Biochemist: The target is an exonuclease domain-containing protein from Rhodobacterales, possibly just one domain of it, and the binder is a 66-residue minibinder.

Target sequence: MTDLVFIDLEASSLSEDSWPIELGICWLDEREKLRTGSKLIKPHPSWPSSAWSDASQKIHRITLAELENADDATDVAKWAFEVLADALLVSDAVDFDQRWLNRLMDTTSSSRSLKLISVQEAARQCFSSDAMSMFFRAYARGHSTHRAADDALRVGQAWRAALRKERRALAKN

Starting design: EQFVQKVTEEQLELLSAALDALRRRNSGLRYRVIDQDGVIFLHVRVDDDPALARELRDIIRRIMSQ

How does this design sit on the target?

Structural biologist: All structures and outcomes here are computed, and none of these binders has been made or measured. The design lays three strands against the target. On the first, V4 touches target L88, A122 and C126, while K6 pairs its backbone with target Q125. On the second, R32 forms a salt bridge with target D3, I34 rests on D3 and L88, and Q36 hydrogen-bonds to target W159. Binder D37 follows in a loop. On the third strand, V39 and F41 meet helical target residues including L163, H43 touches target L88, and R45 reaches a target loop at A85.

Biochemist: Would F to N at position 41 likely compromise the binder's hold?

Structural biologist: Yes, the predicted loss is large. Binder F41 lies against target C126, W159 and L163, and with asparagine the binder has no reliable placement. A small polar amide presumably suits this greasy patch poorly. The starting design remains the incumbent, the best so far.

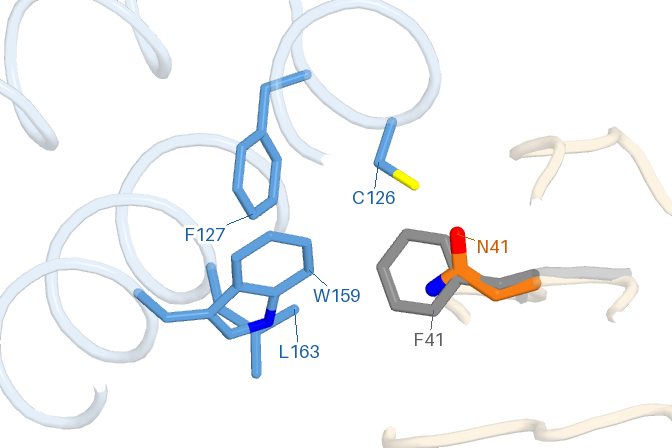
F to N at position 41, overlaid on the earlier pose, with the old side chain gray, the new one orange, and target C126, F127, W159 and L163 blue. Here and below, any dashes link polar atoms that lie close in one sampled model; only those that persist from model to model count as bonds in the text.

Biochemist: Is binding diminished with R to G at position 45?

Structural biologist: Yes, predicted binding is greatly diminished. Binder R45 hydrogen-bonds to the backbone of target A85, whereas the glycine variant cannot be placed with confidence. Glycine has no side chain to reach that loop, and it may also loosen the strand.

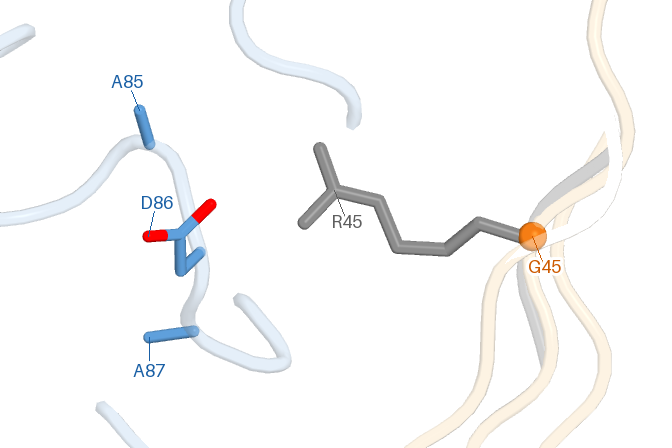
R to G at position 45, overlaid on the earlier pose, beside target A85, D86 and A87.

Biochemist: Suppose L to V at position 56 were present. Would this be a poorer binder?

Structural biologist: No, it is predicted to be a better one, and it becomes the incumbent. This position lies in the binder's second helix, where neither residue keeps a steady contact with the target, so the contacts don't explain the gain.

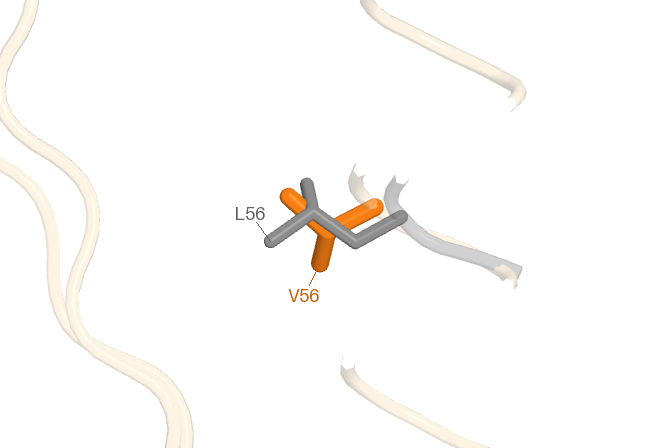
L to V at position 56, with no target residue near enough to draw.

Biochemist: Would I to L at position 34 loosen the hold?

Structural biologist: Yes, it is expected to loosen. Leucine keeps the contact with target D3 but loses L88. Binder R32 gains a hydrogen bond to the D3 backbone yet stops leaning on target D86, and binder F41 parts from target W159. Isoleucine's branch near the backbone may suit both the strand and the reach to L88.

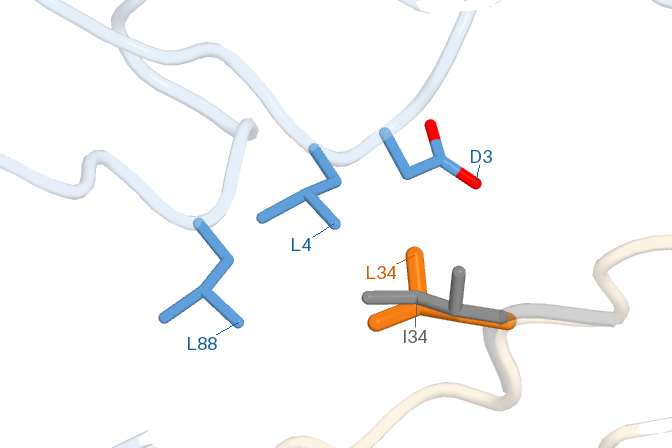
I to L at position 34, with target D3, L4 and L88.

Biochemist: Is binding reduced with H to Q at position 43?

Structural biologist: Yes, modelled binding is reduced. Both side chains touch target L88 from the third strand, and binder R45 even gains a hydrogen bond to the backbone of target D86. The contacts leave the loss unexplained, though a flat ring might cover L88 better than a flexible amide.

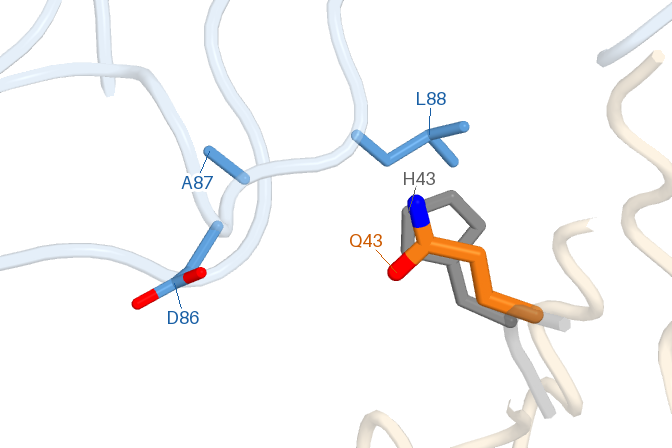
H to Q at position 43, with target D86, A87 and L88.

Biochemist: Suppose the incumbent carried F to I at position 41. Would it bind less well?

Structural biologist: No, it is predicted to bind better, and I41 is carried forward with V56. Isoleucine keeps target C126 while giving up W159 and L163, and binder V4 also leaves C126. With contacts only lost, the reason is uncertain. Isoleucine stays hydrophobic, unlike asparagine, and its compact, beta-branched shape may sit well on this strand.

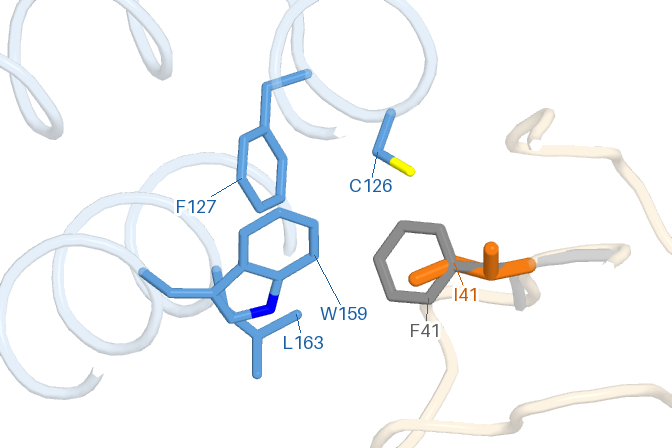
F to I at position 41, with target C126, F127, W159 and L163.

Biochemist: Would K to W at position 6 likely weaken the grip?

Structural biologist: Yes, severely, according to the prediction. Besides its backbone hydrogen bond with target Q125, binder K6 lies along target C126 and forms a salt bridge with E166. Tryptophan leaves no trustworthy bound arrangement. I infer that a bulky ring fits poorly where a slender chain with a polar tip reaches E166.

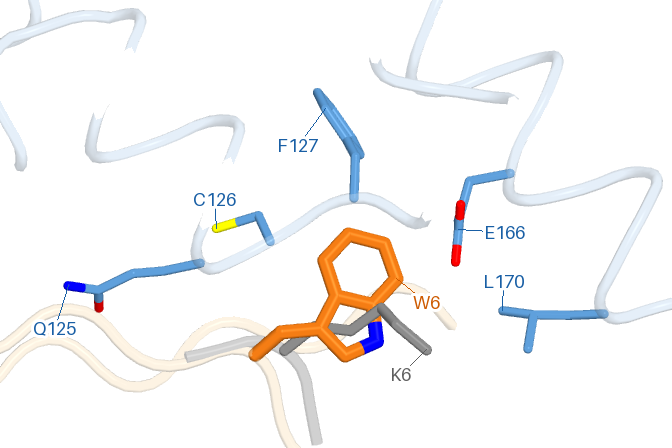
K to W at position 6, with target Q125, C126, F127, E166 and L170.

Biochemist: Is binding diminished in the round with R to Y at position 45?

Structural biologist: Yes, computed binding falls sharply. In the incumbent, R45 bonds to the backbone of target A85 and rests against D86, while tyrosine makes no lasting contact. Binder Q2 also loses target I117, and binder Q36 and D37 lose their backbone hydrogen bonds to target R167. Taken with glycine, this suggests that the acidic loop favors arginine's long reach and positive, hydrogen-bonding tip.

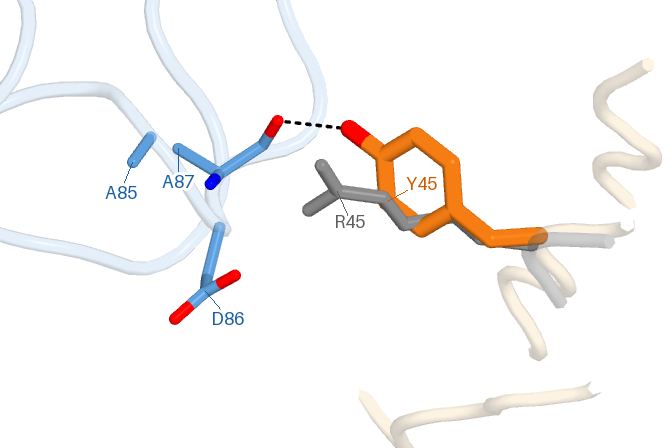
R to Y at position 45, with target A85, D86 and A87.

Biochemist: With I to N at position 34, would the binder be poorer?

Structural biologist: Yes, far poorer in the prediction. Binder I34 sits against target D3 and L88, but the asparagine variant settles into no convincing pose. A polar amide is probably a bad partner for the hydrocarbon side chain of L88.

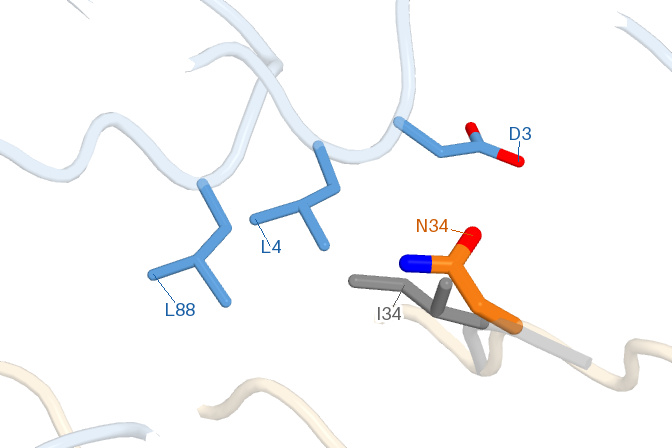
I to N at position 34, overlaid on the earlier pose, with target D3, L4 and L88.

Biochemist: Would Q to E at position 5 compromise the hold?

Structural biologist: Yes, the modelled hold is much weaker. In the incumbent this first-strand residue only grazes target Q125, as does glutamate, and binder Q2 loses target I117. Those small changes hardly account for so large a drop. The added negative charge may be unwelcome, but that is conjecture.

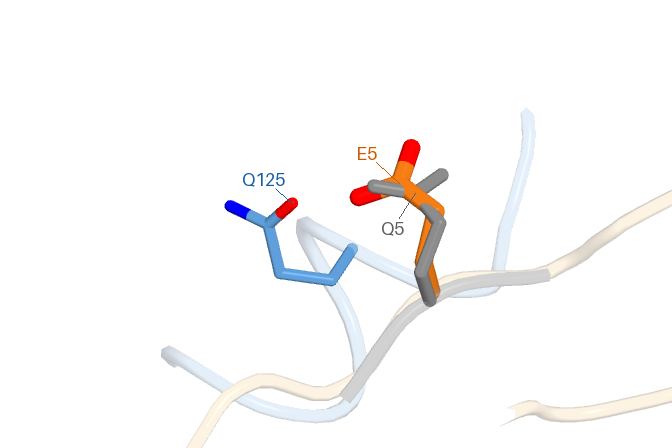
Q to E at position 5, with target Q125.

Biochemist: Does binding suffer with K to F at position 6?

Structural biologist: Yes, it is predicted to suffer greatly. Lysine's contacts with target Q125, C126 and E166 give way to an uncertain placement of the whole binder. Like tryptophan, phenylalanine puts a rigid ring where a flexible polar chain seems to belong.

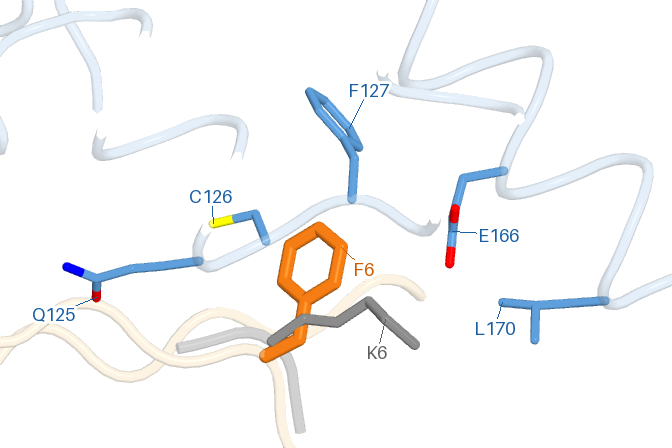
K to F at position 6, with target Q125, C126, F127, E166 and L170.

Biochemist: Suppose V to Y at position 39 were present. Would that make a poorer binder?

Structural biologist: Yes, a much poorer one is expected. The incumbent's V39, on the third strand, touches target L163 and R167. Tyrosine spreads over target C126, F127, L163 and E166 and hydrogen-bonds to the C126 backbone, while binder V4 takes over from Q2 against target I117. However, binder Q36 loses its hydrogen bond to target W159, and binder D37 its backbone bond to R167. The large ring appears to win contacts at its neighbors' expense.

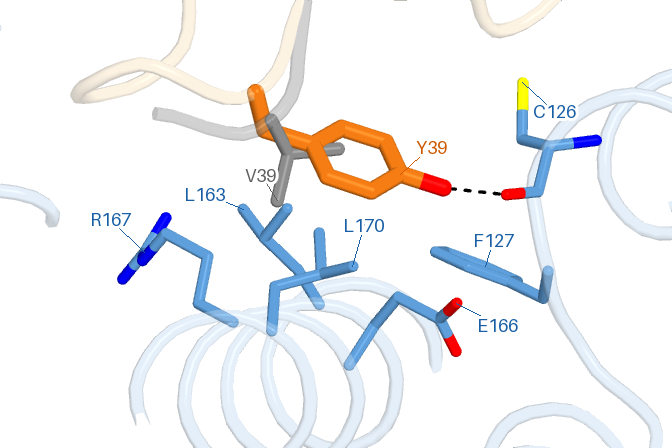
V to Y at position 39, with target C126, F127, L163, E166, R167 and L170.

Biochemist: Would I to L at position 41 likely loosen the grip?

Structural biologist: Yes, the predicted grip is far looser. Both isomers touch target C126, so the contacts don't reveal why. Hydrophobicity alone seems insufficient here, and isoleucine's shape and greater preference for strands may matter.

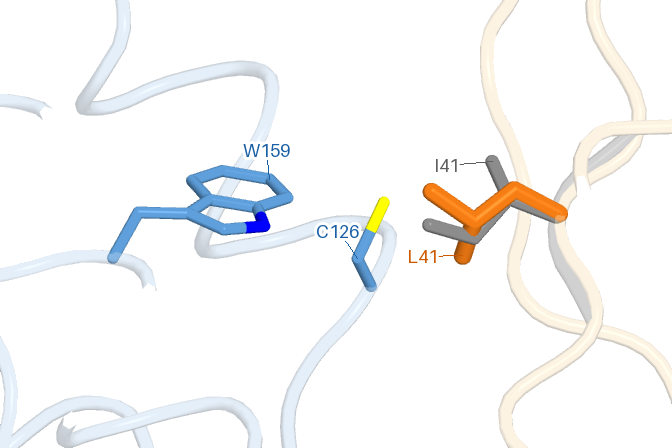
I to L at position 41, with target C126 and W159.

Biochemist: Is binding diminished with I to Y at position 34?

Structural biologist: Yes, by a wide computed margin. Tyrosine keeps target D3 but trades L88 for target L4. Binder R32 no longer rests against D3, and binder Q36 loses its hydrogen bonds to target W159 and R167. Along with leucine and asparagine, this points to a need for a compact, beta-branched hydrophobe against L88.

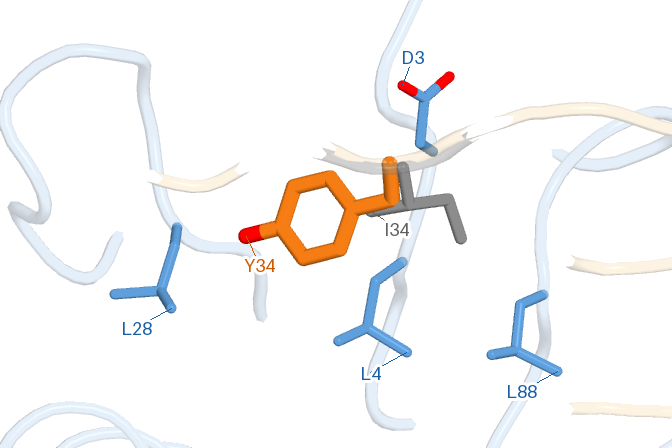
I to Y at position 34, with target D3, L4, L28 and L88.

Biochemist: Suppose the loop carried D to L at position 37. Would the binder be worse off?

Structural biologist: No, predicted binding improves, and this variant becomes the incumbent. Aspartate forms a salt bridge and a backbone hydrogen bond with target R167, but sits near the like charge of target E32. Leucine gives up those bonds and nestles against target L28, E32 and L163. Binder Q36 gains target L4 while losing its backbone bond to R167, and binder V4 replaces Q2 against target I117. Relief of repulsion and new hydrophobic contact probably outweigh the lost bonds.

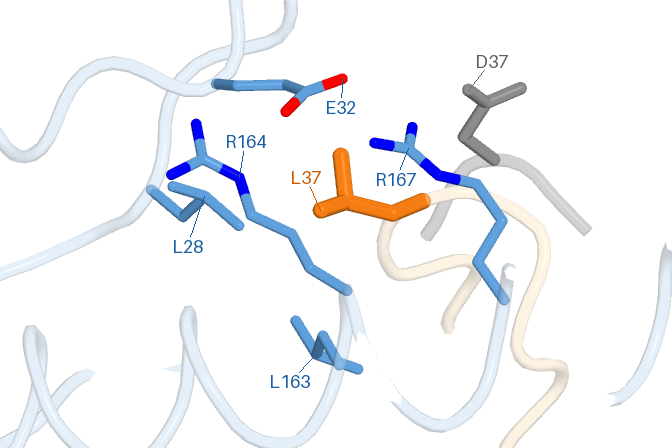
D to L at position 37, with target L28, E32, L163, R164 and R167.

Biochemist: Would K to Q at position 6 likely compromise the hold?

Structural biologist: Unlikely; the predicted hold stays about the same, and the incumbent keeps K6. Glutamine preserves the backbone pairing with target Q125 and the contact with C126. It hydrogen-bonds to target E166 in place of the salt bridge and also bonds to the C126 backbone, while binder L37 gains contact with target R167. A flexible polar chain apparently suffices without the charge.

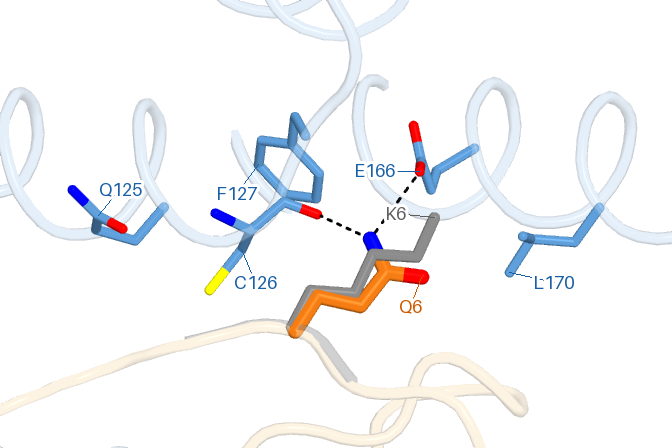
K to Q at position 6, with target Q125, C126, F127, E166 and L170.

Biochemist: Which design comes out best overall?

Structural biologist: The one combining L to V at position 56, F to I at position 41 and D to L at position 37. With these replacements it is predicted to bind far better than the start, and its interface is modelled with confidence.

Final design: EQFVQKVTEEQLELLSAALDALRRRNSGLRYRVIDQLGVIILHVRVDDDPALAREVRDIIRRIMSQ

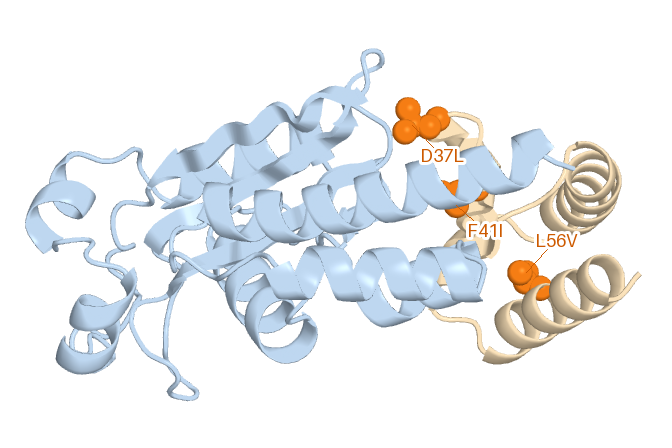
The whole final complex, with the target pale blue, the binder pale orange and the side chains that differ from the start as orange spheres.

Biochemist: What does this target want from a binder?

Structural biologist: The predictions favor a sheet with compact, beta-branched hydrophobic residues at its center: I34 against target L88, V39 against target L163 and I41 against target C126. In the binder's loop, they prefer leucine to aspartate at position 37, beside target L28 and E32. Around that center they favor a flexible polar chain, lysine or glutamine, at position 6 for target E166, and arginine at position 45 for target A85 and D86. Binder H43, Q5 and V56 are also preferred, for less clear reasons. Binder R32 and Q36 bond to target D3 and W159, though no round varies them.

The predictions disfavor aromatic rings at binder position 6, tyrosine at 34, 39 or 45, asparagine at 34 or 41, glycine at 45, glutamine at 43 and glutamate at 5. Even leucine is a poor modelled substitute for isoleucine at 34 and 41, so side-chain shape appears to matter as well as hydrophobicity.